Tuning a helical minibinder against a sporulation protein

The starting design was a 63-residue minibinder with two helices, set against the strands of a sporulation protein from Eubacteriales. Every structure here was computed, and every verdict on binding came from a prediction about the interface, with nothing measured.

The target, which may be one domain of the full protein: MSGKRVRKNPEKEKDSSRIPYTFRENILTAMQVPGDLACKDPIITLTGPSRAVIENYKSILFYSGEKLIILTCKGKVILQGENLEIASYSPMEMEIKGFISCVLLERG

The starting binder: MQELIERVEQSQGEAEHEFVQLQNYARRNGYSKEIQKKLANLAQEALQAYHDLIEELEKELQQ

This is the structural model for those sequences.
Amino acid sequence: MSGKRVRKNPEKEKDSSRIPYTFRENILTAMQVPGDLACKDPIITLTGPSRAVIENYKSILFYSGEKLIILTCKGKVILQGENLEIASYSPMEMEIKGFISCVLLERG
Amino acid sequence: MQELIERVEQSQGEAEHEFVQLQNYARRNGYSKEIQKKLANLAQEALQAYHDLIEELEKELQQ
Repeated sequence: MSGKRVRKNPEKEKDSSRIPYTFRENILTAMQVPGDLACKDPIITLTGPSRAVIENYKSILFYSGEKLIILTCKGKVILQGENLEIASYSPMEMEIKGFISCVLLERG
Repeated sequence: MQELIERVEQSQGEAEHEFVQLQNYARRNGYSKEIQKKLANLAQEALQAYHDLIEELEKELQQ
């Protein structure tokens, strides 16, 4: 969700210990852009250790047979393993095959 | 400025596609691990440059 204000709308609701949304900022210009651009959580679906599908990603930061780092609007998704291959992908979804030994979620 | 950002983002997507295909090709055809690592590093540097440029242009748009 690049620097544009409204490209996509997220369905995601964030439930943290926060005051009502309108109190988010002193200036409250944030009330015009609550998660602007549909900042959606990445969705990672694992089918055993051999297949993963990542949805709602922004871009690829690093790709090798042992490691894949994916940027999302909520941070990074890191897959580690062996013989990792991006078998197919589109703007919002990618399929990874190989042996996946670890999935790390880093805050952005 | 918005049109420039969009065109850079399109170019970024095309580059990602090409690097993924190139790395897949090298792995599938059994090129050495050294070559595969060089390709991964090249891709990483290029895609980081796209990311940095887009971020900078977006900051300028806010001004």

The binder's first helix made most of the contacts. Glu16 lay against target Ser59 and hydrogen-bonded to the backbone of target Ile60. His17 leaned on target Tyr89, also bonding to it through its own backbone, while Val20 nestled among the target's Tyr63, Ile86 and Tyr89. Gln23 and Asn24 added hydrogen bonds, and Arg28 formed a salt bridge with target Glu85. From the second helix, Ala40 and Gln44 rested on target Phe62. Each round mutated the best design so far, called the parent.

Round 1 tried H17L and Q44I, and there was reason to expect far weaker binding. Both mutations put greasy side chains in place of polar ones, beside target Tyr89 and Phe62 respectively. That sounds a fair match for aromatic rings, but the variant could not be placed reliably on the target, leaving no new contacts to explain the loss.

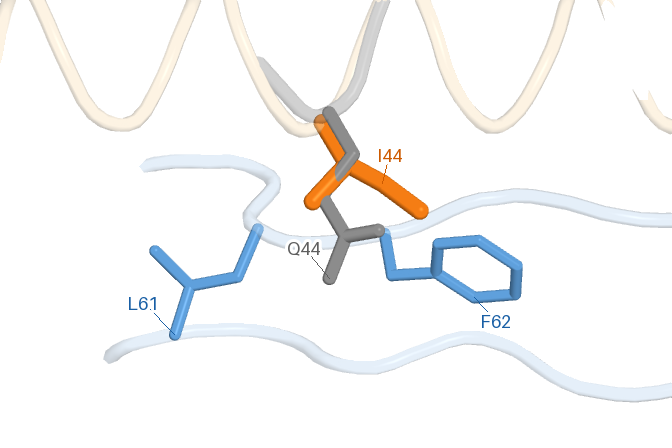
Q44I overlaid on the parent's pose near target Leu61 and Phe62, with the old side chain gray, the new one orange and target residues blue. These views use one predicted model apiece and draw its polar contacts as dashes; a bond that most other predictions lack is treated as absent in the text.

In round 2, the Q2S and E6F variant was predicted to keep about the strength of the parent. Neither position held a steady contact before or after, so the new ring found no lasting partner. The binder shifted and His17 stopped leaning on target Tyr89, at no evident net cost. The parent was retained.

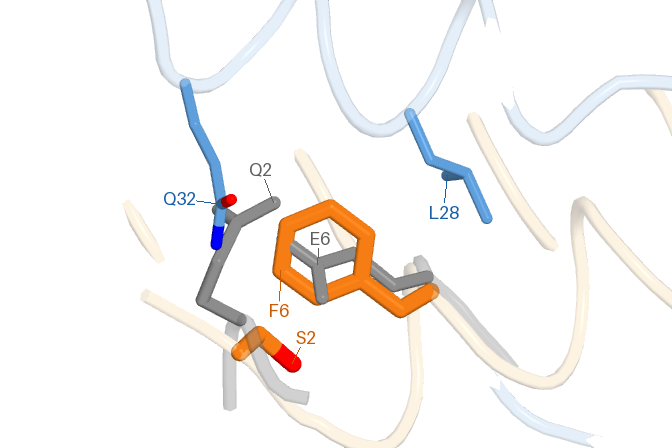
E6F and Q2S, shown with target Leu28 and Gln32.

For round 3's E16F, A40F and L61D variant, the modelled interface bound far worse, with no dependable placement. Phenylalanine cannot make Glu16's hydrogen bond to the target backbone, and a ring replacing little Ala40 may have crowded target Phe62. The binder's Leu61 had no steady contact to lose.

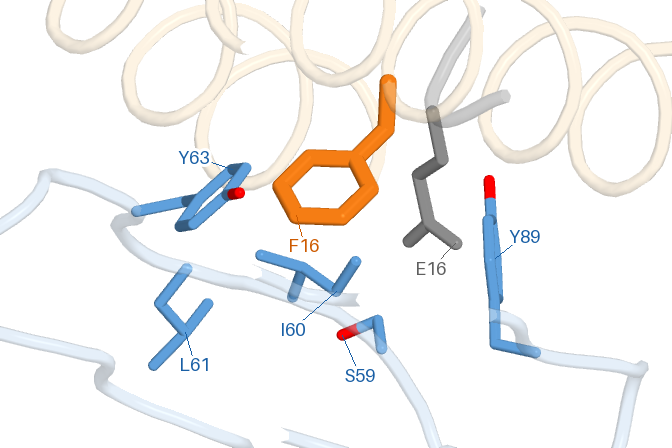
E16F overlaid near target Ser59, Ile60, Tyr63 and Tyr89.

With Q2M, N24H and E58R in round 4, recognition of the target was expected to deteriorate sharply. Of the three, only Asn24 had been engaged, hydrogen-bonding to target Tyr63 and the backbone of target Ile86 while lying against target Glu85. A histidine ring may not fit where that compact amide did, though no trustworthy complex emerged to show it.

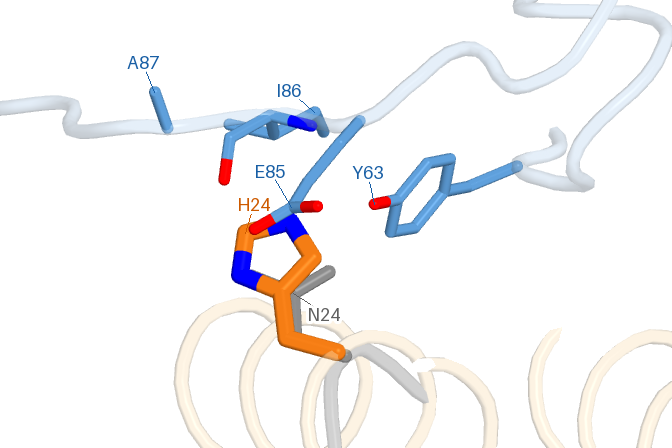
N24H overlaid among target Tyr63, Glu85 and Ile86.

Round 5's E16I, A40S and L47M were predicted to strongly disfavor complex formation. Isoleucine gave up Glu16's bond to target Ile60, serine put a hydroxyl beside target Phe62, and methionine replaced a leucine that only grazed Ile60. The lost hydrogen bond was a plausible cause, but the binder's position was too uncertain to tell.

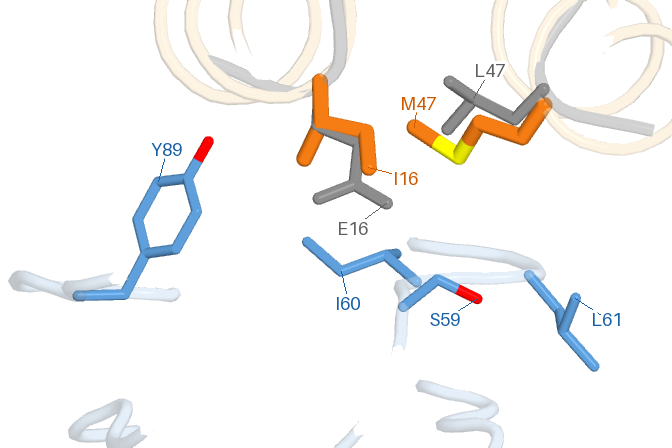
E16I and L47M overlaid near target Ser59, Ile60 and Tyr89.

Round 6 brought R28Y and E58S, with reason to expect weaker binding. Arg28's salt bridge to target Glu85 disappeared, and the tyrosine found no steady contact in return. The binder moved, and Asn24 no longer pressed against Glu85 either. Since position 58 stayed out of the interface, the missing charge pair seemed the likelier explanation.

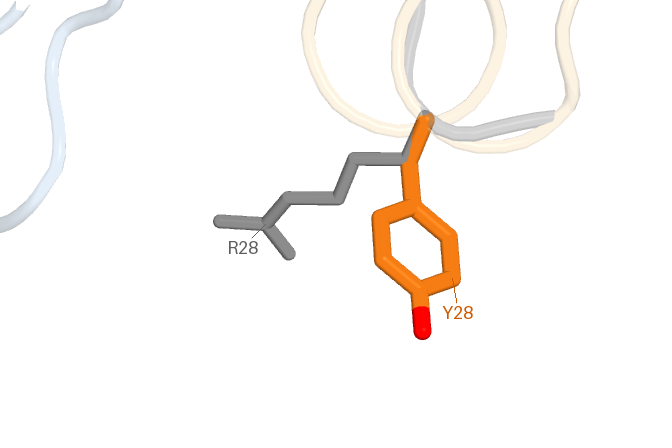
R28Y, with no target residue near enough to draw.

In round 7, the R27Y and Q44F variant lost a great deal of predicted strength against the parent. Arg27 had brushed the target around Tyr63 and Glu85, and Gln44 had rested on target Phe62. Stiff rings may have been harder to accommodate than these flexible polar chains, but no clear binding arrangement was found.

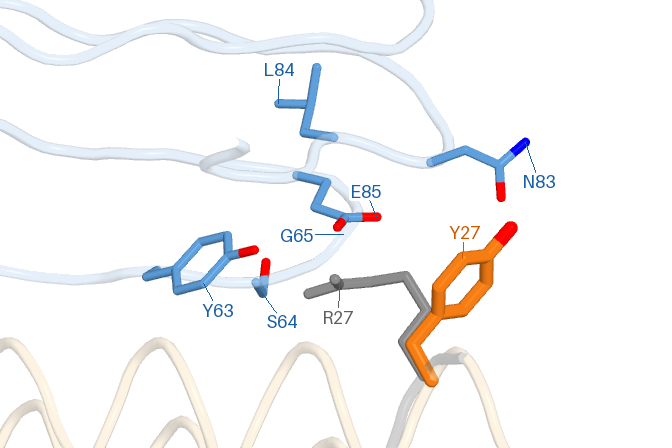
R27Y overlaid near target Tyr63, Gly65, Asn83 and Glu85.

For Q12H, Q23D and R27V in round 8, the computed interface bound far worse and had no reliable geometry. Gln23 had lain against target Tyr63 and bonded to its backbone. Aspartate is shorter and lacks the amide's hydrogen-bond donor, so it probably could not stand in. The light contacts of Gln12 and Arg27 may also have mattered.

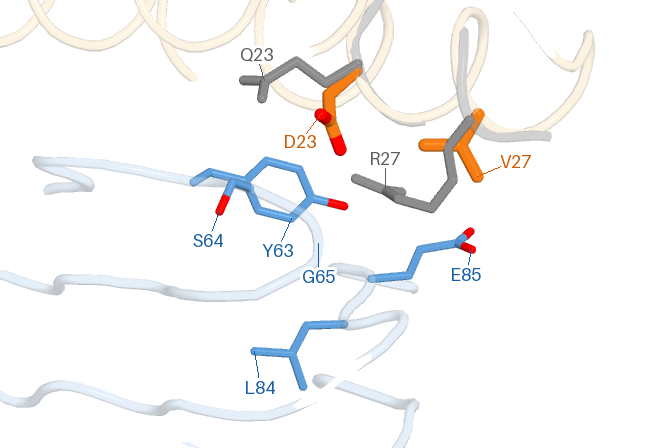
Q23D and R27V overlaid near target Tyr63, Ser64 and Glu85.

With round 9's E9S, E16P and H17R, recognition was predicted to deteriorate severely, and the binder could not be positioned with confidence. Glu9 had no steady partner, but proline removed Glu16's hydrogen-bonding group and risked kinking the main binding helix. Next door, arginine replaced the ring that had leaned on target Tyr89.

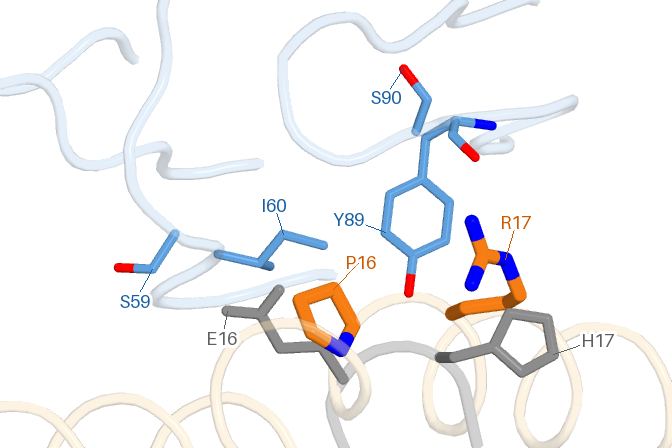
E16P and H17R overlaid near target Ser59, Ile60 and Tyr89.

Round 10 paired Q23G with R27S, which heavily disfavored complex formation in the prediction. Glycine left no side chain to meet target Tyr63 and tends to loosen helices, while serine lacked Arg27's reach. No convincing complex emerged, suggesting that this stretch needed its longer side chains.

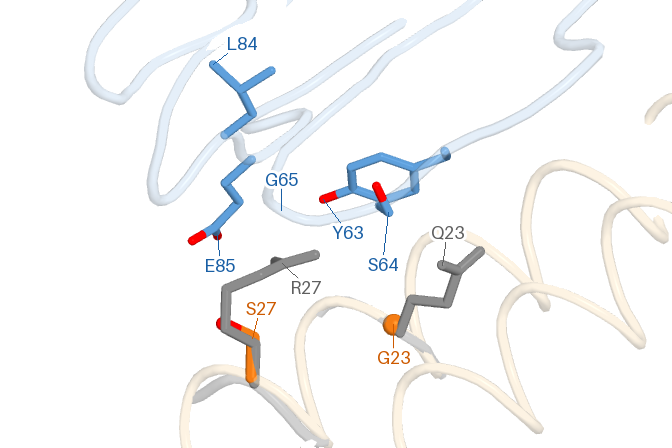
R27S and Q23G overlaid near target Tyr63, Leu84 and Glu85.

Round 11 combined E9H, E16V and N24H, and there was reason to expect much weaker binding. Glu9 had been outside the interface, but Glu16 and Asn24 had gripped the target's backbone at Ile60 and Ile86. Replacing both anchors at once may be why the variant had no well-defined placement.

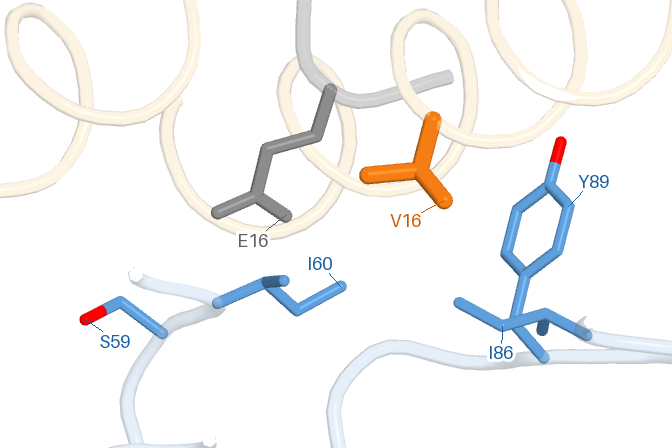
E16V with target Ser59, Ile60, Ile86 and Tyr89.

In round 12, the Q12R and Q21M variant gained a great deal of predicted strength and became the new parent. Gln12 had skimmed target Ser59, and arginine skimmed both Ser59 and neighboring Lys58. Position 21 had no steady contact before or after. These contacts hardly explain so large a gain. The binder did shift, however, bringing Glu16 against target Tyr89, so the benefit may have come from better overall seating. Neither mutation could be credited alone.

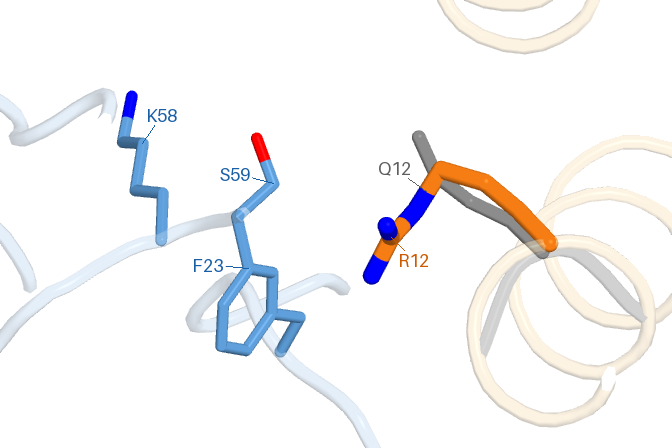
Q12R with target Phe23, Lys58 and Ser59.

For round 13's H17L and H51Y variant, the modelled interface bound worse than the new parent's. Leucine leaned on target Tyr89 just as histidine had, gaining no other partner, while Tyr51 lost His51's faint touch on target Leu71. The binder also moved, and these small contact changes left the cause unclear.

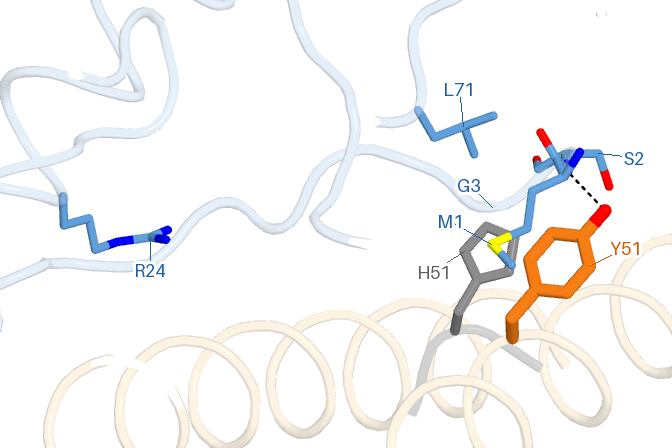
H51Y with the target's Arg24, Leu71 and N-terminal residues.

With E18Y and N41L in round 14, recognition was expected to deteriorate greatly. Glu18 had made no steady contact, and Asn41 had only grazed target Phe62, yet the variant could not be seated reliably. The parent's contacts offered little explanation for why two peripheral changes toward greasier side chains cost so much.

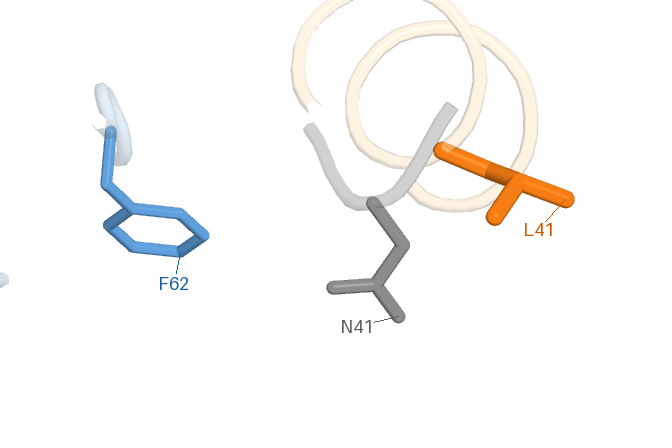
N41L overlaid beside target Phe62.

Round 15's G13Q, K37D and Q44E were predicted to leave complex formation about unaffected, and were not kept. Position 13 remained without a partner, and Glu44 rested on target Phe62 as glutamine had. Asp37, replacing an unengaged lysine, brought its negative charge close to target Glu66. Meanwhile the binder shifted, and Arg27 traded the hydrogen bond it made to target Tyr63 in the parent for a bond to the backbone of target Asn83 and a salt bridge with target Glu85. Gains and losses may have cancelled.

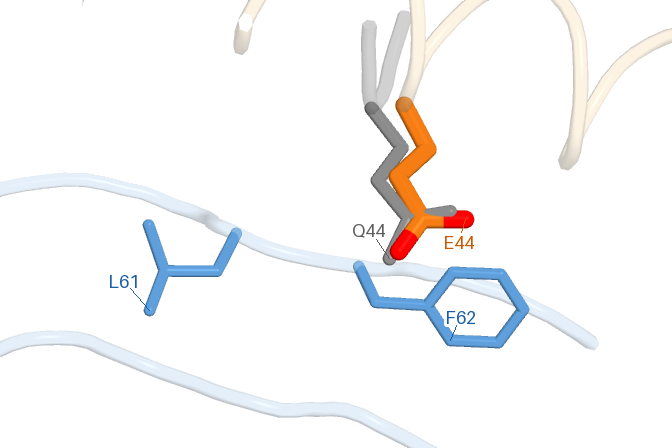
Q44E beside target Leu61 and Phe62.

Round 16 tried G13Q, H17L and H51Y, giving reason to expect weaker binding. Yet all three positions gained contact: Gln13 met target Met31, Leu17 reached the target's Phe23, Arg24 and Ile27 as well as Tyr89, and Tyr51 settled on target Leu71. The accompanying shift drew Val20 off Tyr89, but the contacts did not clearly account for the decline. Touching more of the target was not enough.

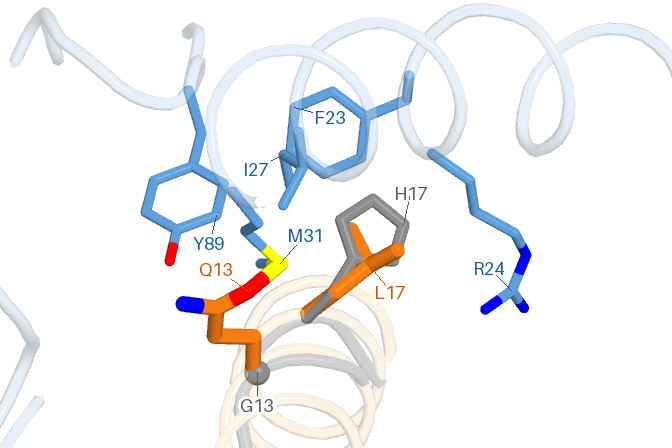
H17L and G13Q with target Phe23, Arg24, Ile27, Met31 and Tyr89.

In round 17, the E9Y, Q23F and R27F variant lost much of the parent's predicted strength. Glu9 had been unengaged, but Gln23 and Arg27 had both hydrogen-bonded to target Tyr63, which phenylalanine side chains cannot do. No dependable complex was found, suggesting that this tyrosine needed polar partners more than additional rings.

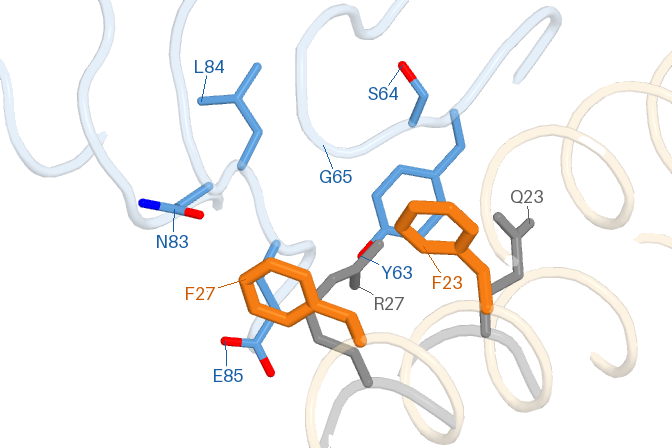
R27F and Q23F with target Tyr63, Asn83 and Glu85.

For Q2F, R12Y and V20A in round 18, the computed interface bound far worse, and its arrangement was uncertain. Trimming Val20 to alanine probably left a gap among target Tyr63, Ile86 and Tyr89. Position 2 had no steady contact, but the recently acquired Arg12 was also replaced, so the blame could not be assigned to alanine alone.

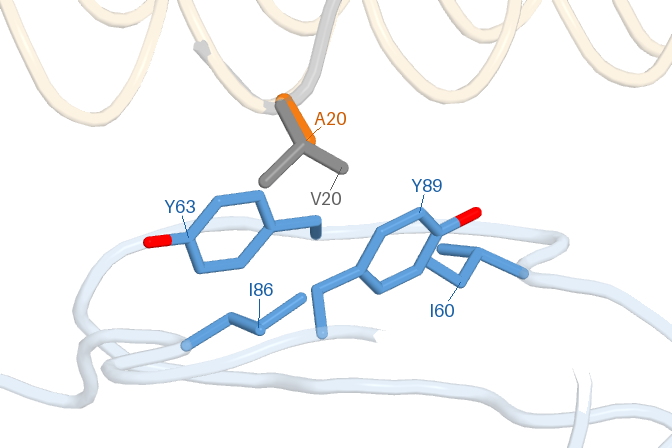
V20A overlaid among target Ile60, Tyr63, Ile86 and Tyr89.

With H17L, Q44E and L47Q in round 19, recognition was predicted to improve, and all three were kept. Where His17 had touched only target Tyr89, leucine also reached Ile27 and Leu28 on a target helix, a natural hydrophobic match. Glu44 stayed on target Phe62, and Gln47 brushed target Ser59 as well as Ile60. As the binder shifted, Val20 lost contact with target Tyr63 and Tyr89. Leucine's new partners may have helped, but H17L had also appeared in three losing variants, so any benefit seemed to depend on the accompanying mutations and the binder's seating.

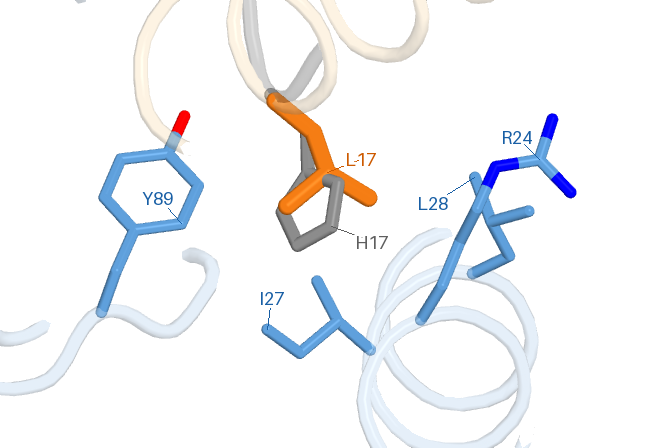
H17L with target Arg24, Ile27, Leu28 and Tyr89.

That variant was the best overall. It carried Q12R, H17L, Q21M, Q44E and L47Q, and was predicted to bind far better than the start, through a confidently modelled interface.

The final binder: MQELIERVEQSRGEAELEFVMLQNYARRNGYSKEIQKKLANLAEEAQQAYHDLIEELEKELQQ

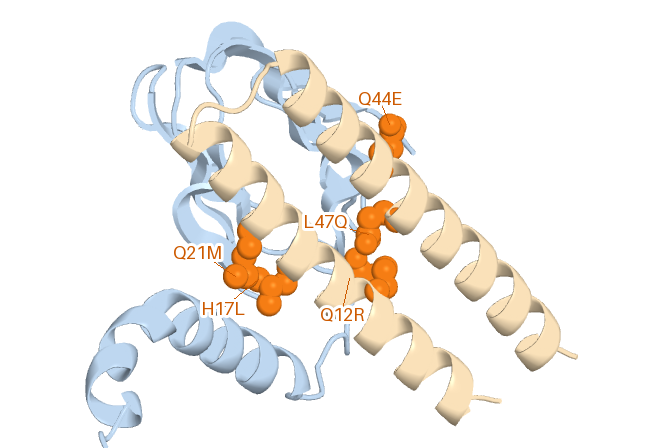
The final complex, with the target pale blue, the binder pale orange and side chains that differ from the start as orange spheres.

Against this target, the predictions favored a helix that bonds to the strands' backbone through well-fitted polar side chains: Glu16 to target Ile60, Gln23 to target Tyr63 and Asn24 to target Ile86. In the final design Glu16 also bonded to target Tyr89. Among these anchors they favored medium-sized hydrophobic residues, with Val20 on target Ile86 and, in the right company, Leu17 on target Ile27, Leu28 and Tyr89.

Around that center they favored complementary charges, with Arg27 and Arg28 pairing with target Glu85, and Glu18 with target Arg24. Met21 ended up against that same arginine, having arrived with Arg12 in the largest gain. On the second helix, small Ala40 and a glutamine or glutamate at 44 suited target Phe62, while His51 hydrogen-bonded to target Ser59.

Because mutations always came in groups, the warnings apply to combinations. The predictions went against every variant that replaced Glu16, Gln23 or Asn24, shrank Val20, removed Arg27 or Arg28, or put a large hydrophobic side chain at binder position 40, 41 or 44.